The target is a DUF2693 domain-containing protein from Bacteroides, and the sequence here may be just one domain of it. The binding site is mostly a patch of beta strands, with loop residues at its edges.

Target sequence: MKRKIDKSKLESCKLVWKKRIAAEKGISEKCAEKTVQSCIELIERMLYGNAMIAFHKQDGTFCMEQGTLVGYEKDFHREFKITSRQMSVVYWSMEQHAWRRFMIGNLLEWKAIV

Starting design, a 75-residue minibinder: GMTDAEAEREFRRLERELLAAADDEVRRRLREMAAFFRRVYDRVGDPRSRQVVLKALRIYVEQAERARRERAARR

Binder helices 2 and 3 lie across the target's Met52, Phe62 and Met64 and the stretch from Leu108 to Val114. All structures and outcomes here are a computer's predictions, and none is a lab measurement. Every mutation is in the binder and is made on the best design so far, called the parent.

## Design 1: p.Ser49Tyr

Binder Ser49, in helix 3, rests against target Phe62. With the parent as the baseline, p.Ser49Tyr sharply lowers predicted affinity. The binder adopts a different pose, with the tyrosine hydrogen bonding to target His56 and touching Leu108. The ring probably cannot fit where serine sits, and the new contacts do not make up for the move.

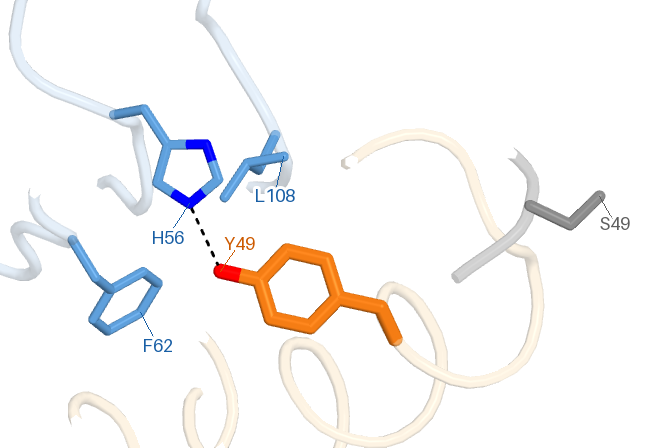
Position 49 in p.Ser49Tyr with target His56, Phe62 and Leu108, the old binder laid onto the new pose (old side chain gray, new orange, target blue). Each close-up shows one of several predicted models, with close polar atoms joined by dashes; the description keeps to bonds found in a majority of the models.

## Design 2: p.Lys55Arg

Binder Lys55, also in helix 3, has no lasting contact with the target. Basically, p.Lys55Arg pushes predicted binding upward. The arginine forms a salt bridge with target Glu95, in a loop. The charge is unchanged, so the gain likely comes from the longer reach and broader hydrogen-bonding end of arginine. This design becomes the parent.

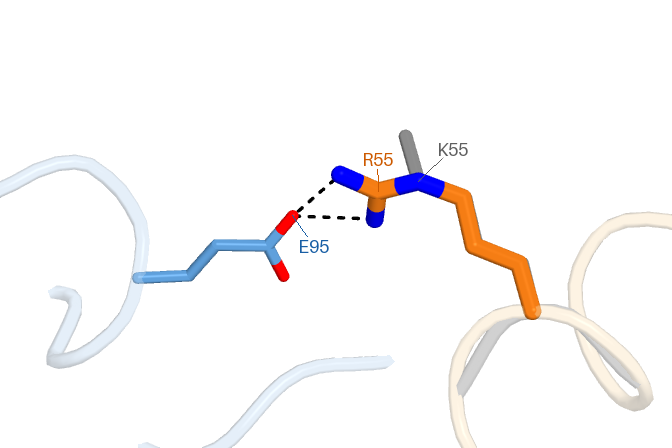
The p.Lys55Arg mutation beside target Glu95.

## Design 3: p.Glu70Ala

Binder Glu70 lies late in helix 3 and does not engage the target. The p.Glu70Ala mutation comes out as unfavorable for modelled binding. Alanine makes no contact either, so the interface offers no explanation, and the parent keeps Glu70.

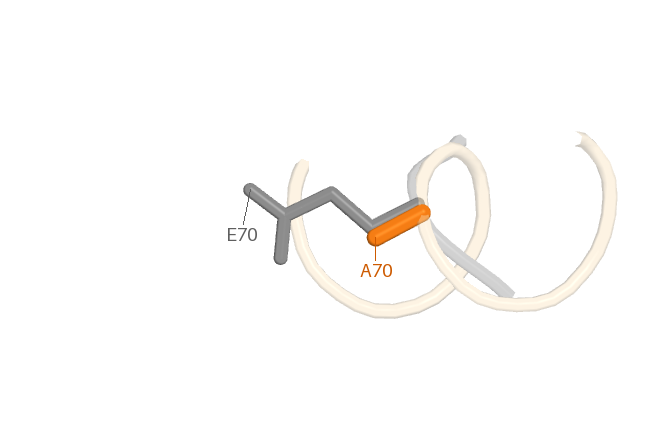
The p.Glu70Ala mutation, with no target residue near enough to draw.

## Design 4: p.Arg43Ile

Binder Arg43, in helix 2, lies against target Leu108 and Glu109 and forms a salt bridge with the latter. The predicted effect of p.Arg43Ile on binding is negative. Isoleucine still touches both residues but cannot pair charges, and binder Arg39 stops packing against Glu109. The contacts cannot tell us whether the cost comes from those losses or from how isoleucine suits this particular parent.

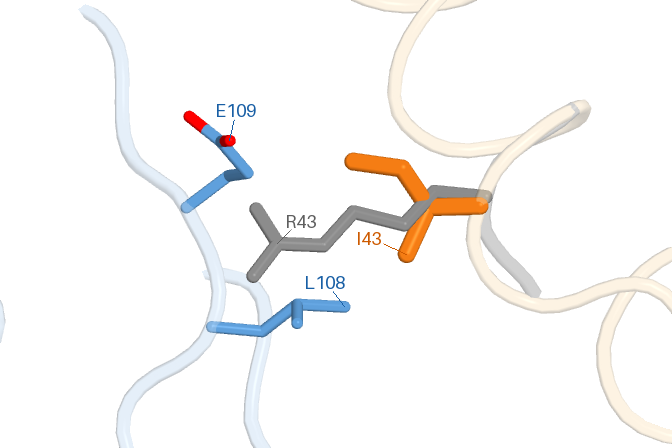
The p.Arg43Ile mutation with target Leu108 and Glu109.

## Design 5: p.Ala56Ile

Binder Ala56, in helix 3, sits on target Met64. For p.Ala56Ile, computed binding is much lower. Isoleucine still meets Met64, but binder Phe37 loses target Met52, Val40 trades Met64 for Ala54, and Val52 loses Cys63. A new salt bridge from binder Glu32 to target Lys111 does not rescue it. The branched side chain probably acts as a wedge in a space sized for a methyl group.

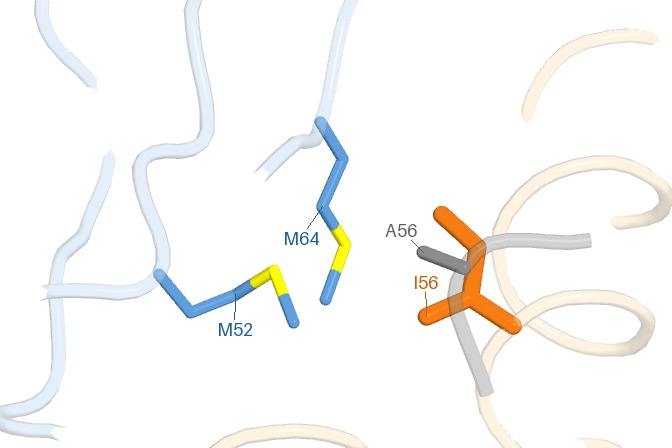
The p.Ala56Ile mutation with target Met52 and Met64.

## Design 6: p.Phe37Tyr

Binder Phe37, in helix 2, contacts target Met52 and Met64. In silico, the p.Phe37Tyr variant's affinity falls far below the parent's. Tyrosine keeps Met64 but loses Met52. The only addition is a hydroxyl, which is likely costly to bury among greasy side chains without a hydrogen-bond partner.

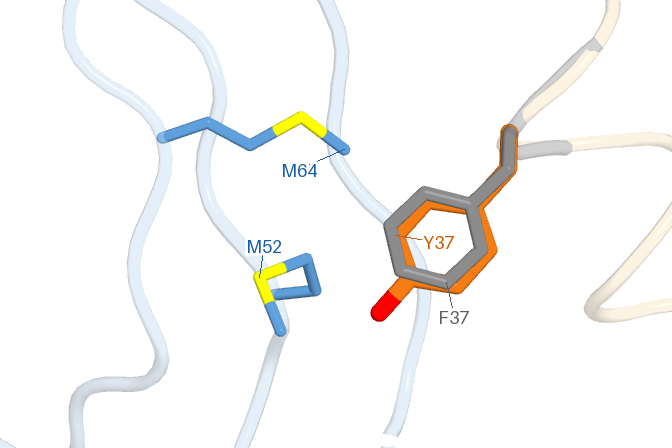
The p.Phe37Tyr mutation with target Met52 and Met64.

## Design 7: p.Gln63Asn

Binder Gln63, in helix 3, hydrogen bonds to target Gln66. Relative to the parent, p.Gln63Asn lowers predicted affinity. Asparagine only grazes Gln66. It carries the same amide on a chain one carbon shorter, apparently too short to hold the bond.

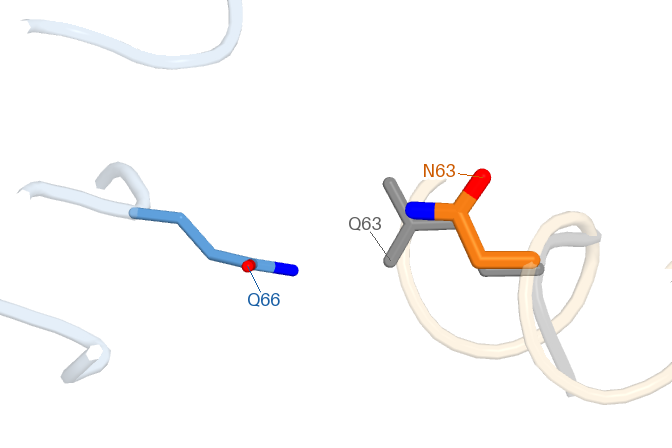
The p.Gln63Asn mutation beside target Gln66.

## Design 8: p.Phe36Trp

Binder Phe36, in helix 2, spans target Met52, Met64, Glu109, Trp110 and Lys111. Basically, p.Phe36Trp leaves predicted binding where it is. Tryptophan covers the same residues. Binder Val52 picks up Met64 and Ile59 picks up Glu95, while Arg39 loses packing against Glu109 and Val40 against Phe62. The larger ring seems to fit without adding anything overall, so Phe36 stays.

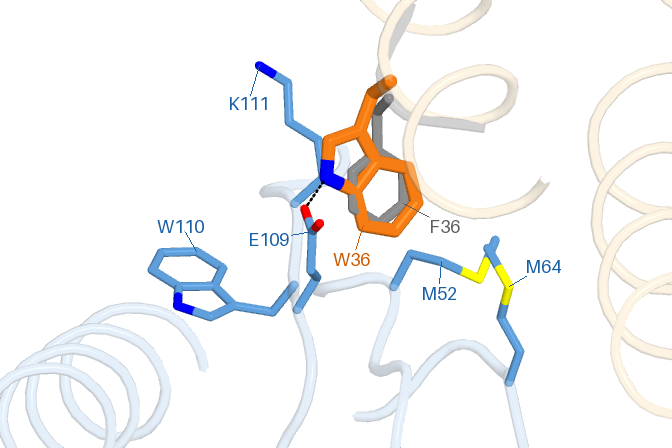
The p.Phe36Trp mutation with target Met52, Met64, Glu109, Trp110 and Lys111.

## Design 9: p.Arg29Glu

Binder Arg29, in helix 2, leans on Val114, the last residue of the target chain shown. The p.Arg29Glu mutation registers as favorable for modelled binding. Glutamate keeps that contact and adds a hydrogen bond to the Val114 backbone. Binder Glu32 also gains a salt bridge with target Lys111, and binder Tyr60 reaches target Met52. The backbone bond, plus less positive charge in the neighborhood of Lys111, may help this end of the helix settle. This becomes the parent, with Arg55 carried along.

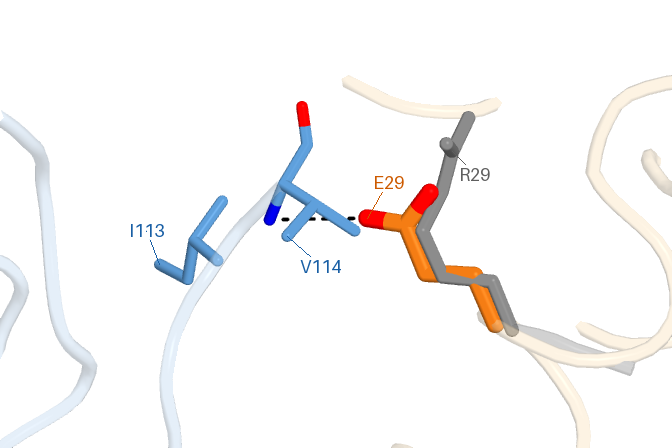
The p.Arg29Glu mutation with target Ile113 and Val114.

## Design 10: p.Val53Ala

Binder Val53, in helix 3, contacts target Phe62 and Met64. The predicted effect of p.Val53Ala on binding is neutral. Alanine just brushes them both, which suggests that neighboring side chains cover this patch well enough. The parent is unchanged.

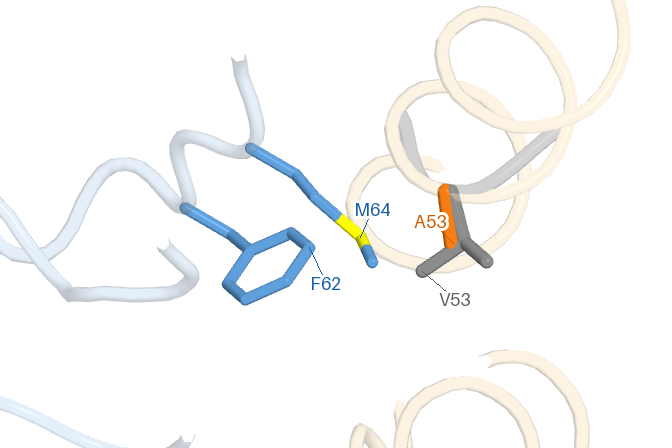
The p.Val53Ala mutation with target Phe62 and Met64.

## Design 11: p.Phe36Leu

Back to binder Phe36, whose ring stretches from the target's Met52 and Met64 to its Glu109, Trp110 and Lys111. For p.Phe36Leu, computed binding holds steady. Leucine retains only Trp110 and Lys111, and target Glu109 loses its packing with binder Arg39 and its salt bridge with Arg43. Meanwhile, binder Met33 reaches Met52, Val40 reaches Ala54, and Glu32 settles against Lys111. The neighbors seem to compensate, but with no net gain Phe36 stays.

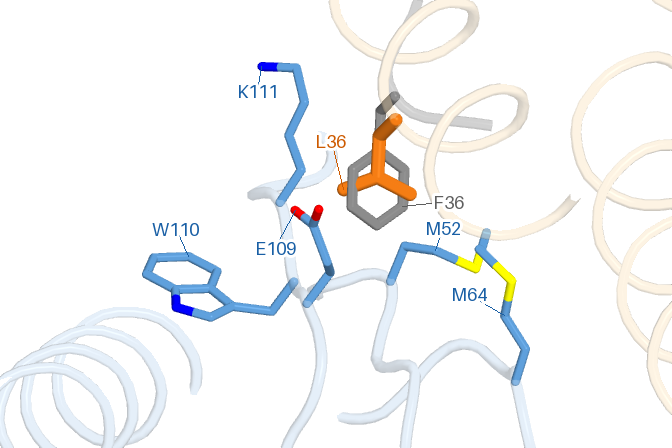
The p.Phe36Leu mutation with target Met52, Met64, Glu109, Trp110 and Lys111.

## Design 12: p.Arg43Leu

In the current parent, binder Arg43 touches target Leu108 and pairs with Glu109. In silico, the p.Arg43Leu variant's affinity is on par with the parent's. Leucine keeps the Leu108 contact, while the salt bridge and the packing of binder Arg39 against Glu109 both go. Isoleucine suffers similar losses and fares worse, though on an earlier parent, so the bridge alone is an unlikely explanation for that result.

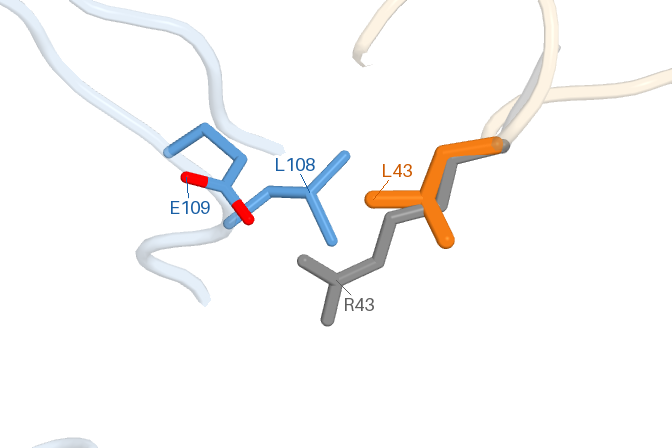
The p.Arg43Leu mutation with target Leu108 and Glu109.

## Design 13: p.Arg48Asn

Binder Arg48, early in helix 3, makes no consistent contact with the target. Against the parent, p.Arg48Asn keeps predicted affinity at baseline. Asparagine finds no partner either, although binder Val52 gains contact with target Met64. The positive charge here appears dispensable.

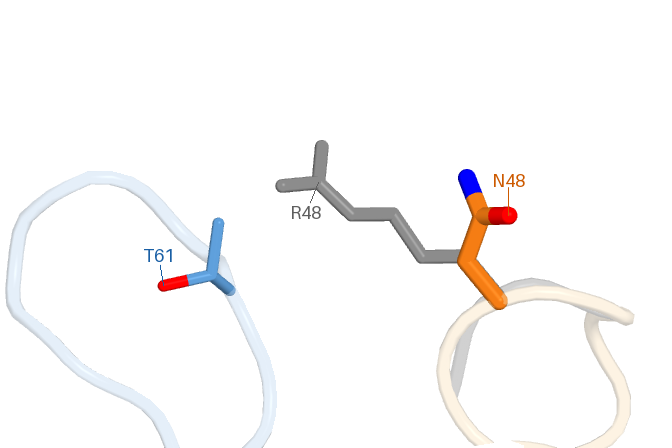
The p.Arg48Asn mutation near target Thr61.

## Design 14: p.Arg43His

This mutation again replaces the binder arginine that contacts target Leu108 and Glu109. Basically, p.Arg43His moves predicted binding neither up nor down. Histidine stays against Leu108 without a salt bridge, and binder Arg39 and Val40 both lose their packing against Glu109. That edge of the site seems able to loosen at little cost.

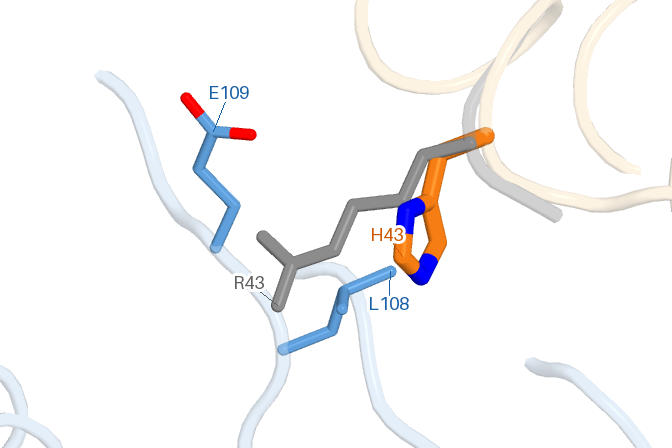
The p.Arg43His mutation with target Leu108 and Glu109.

## Design 15: p.Arg48Met

The parent still has Arg48, which has no regular partner on the target. The p.Arg48Met mutation comes out as neutral for modelled binding. Methionine does not engage the target either, so a hydrophobic side chain presumably has nothing to bury itself against here.

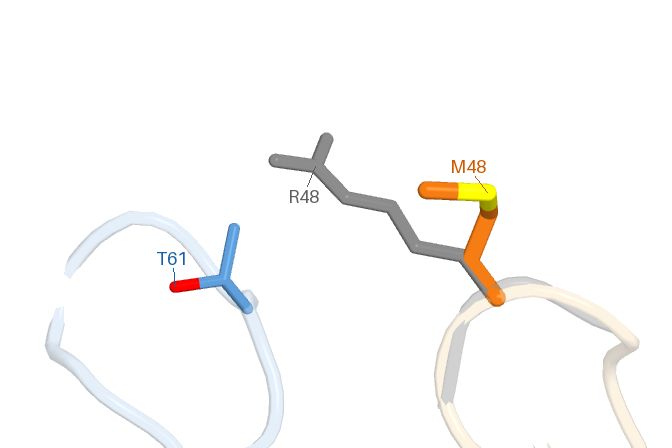
The p.Arg48Met mutation near target Thr61.

## Design 16: p.Arg43Thr

Here binder Arg43, next to target Leu108 and paired with Glu109, gives way to a small polar residue. The computed effect of p.Arg43Thr on binding is neutral. Threonine keeps Leu108 and drops the bridge, and binder Val40 gains target Ala54. Since threonine is beta-branched like isoleucine, branching alone probably does not account for design 4 either.

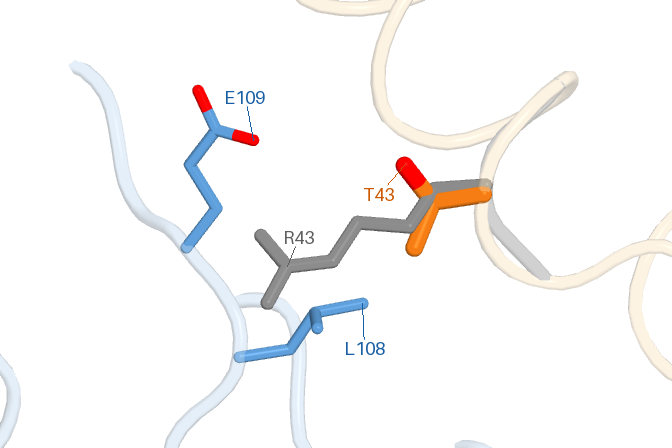
The p.Arg43Thr mutation with target Leu108 and Glu109.

## Design 17: p.Arg43Asn

A short amide now replaces binder Arg43, the partner of target Leu108 and Glu109. For p.Arg43Asn, predicted binding is steady. Asparagine loses Leu108 and hardly reaches Glu109, suggesting that neither contact is essential in this parent. Arg43 stays, as nothing tried improves on it.

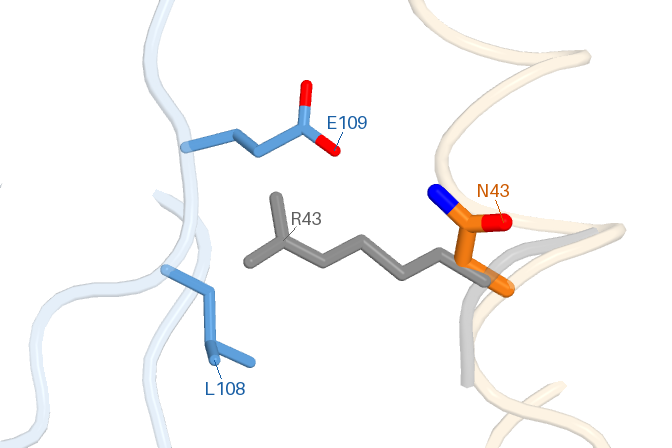
The p.Arg43Asn mutation with target Leu108 and Glu109.

## Design 18: p.Val52Ile

Binder Val52, in helix 3, lies against target Phe62 and Cys63. In silico, the p.Val52Ile variant's affinity matches the parent's. Isoleucine touches the same residues, so its extra carbon seems to find room but no new partner. Val52 is retained.

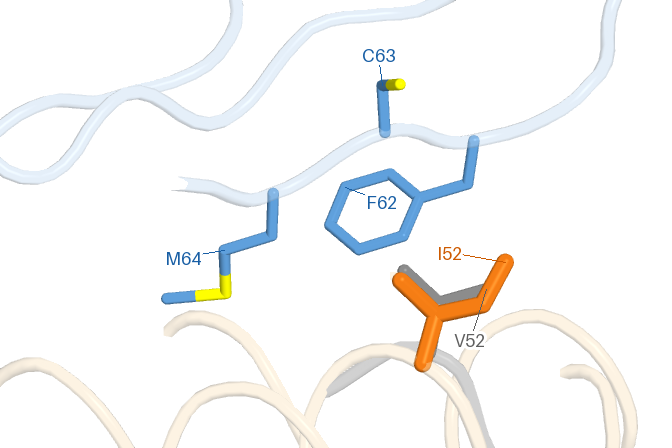
The p.Val52Ile mutation with target Phe62, Cys63 and Met64.

## The resulting binder

The best design overall is design 9, which carries p.Arg29Glu/p.Lys55Arg. It is predicted to bind far better than the starting design, and its modelled interface is a confident one.

Final sequence: GMTDAEAEREFRRLERELLAAADDEVRRELREMAAFFRRVYDRVGDPRSRQVVLRALRIYVEQAERARRERAARR

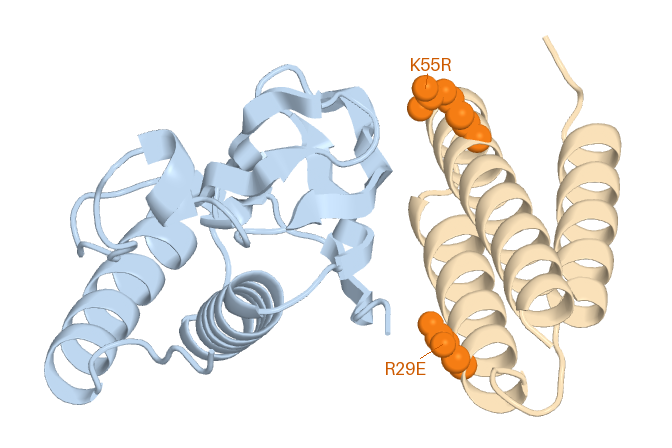
The whole final complex, with the target pale blue, the binder pale orange, and the side chains changed by p.Arg29Glu/p.Lys55Arg as orange spheres.

## What this target wants

The predictions favor a close-fitting hydrophobic center over target Met52, Phe62 and Met64. On the binder, that means phenylalanine at 37 and small residues at 49 and 56. Tyrosine at 37 or 49 and isoleucine at 56 bring the largest predicted losses and are the changes to avoid most. Nearby positions are more forgiving: 36 accepts phenylalanine, tryptophan or leucine, 52 valine or isoleucine, and 53 valine or alanine. Binder Met33, Val40, Val44 and Tyr60 complete the packing but are untested.

The modelled gains come from the rim, where polar side chains need the right reach. The favored set is binder Glu29 for the backbone of target Val114, Arg55 for target Glu95, and Gln63 for target Gln66, with binder Glu32 pairing with target Lys111 alongside. The predictions disfavor shortening Gln63 to asparagine and, for no visible reason, replacing Glu70 with alanine.

Finally, not every salt bridge earns much. Binder Arg43 pairs with target Glu109, yet leucine, histidine, threonine and asparagine are all predicted to do about as well, with only isoleucine falling short, on an earlier parent. Position 48 is similarly indifferent to the replacements tried.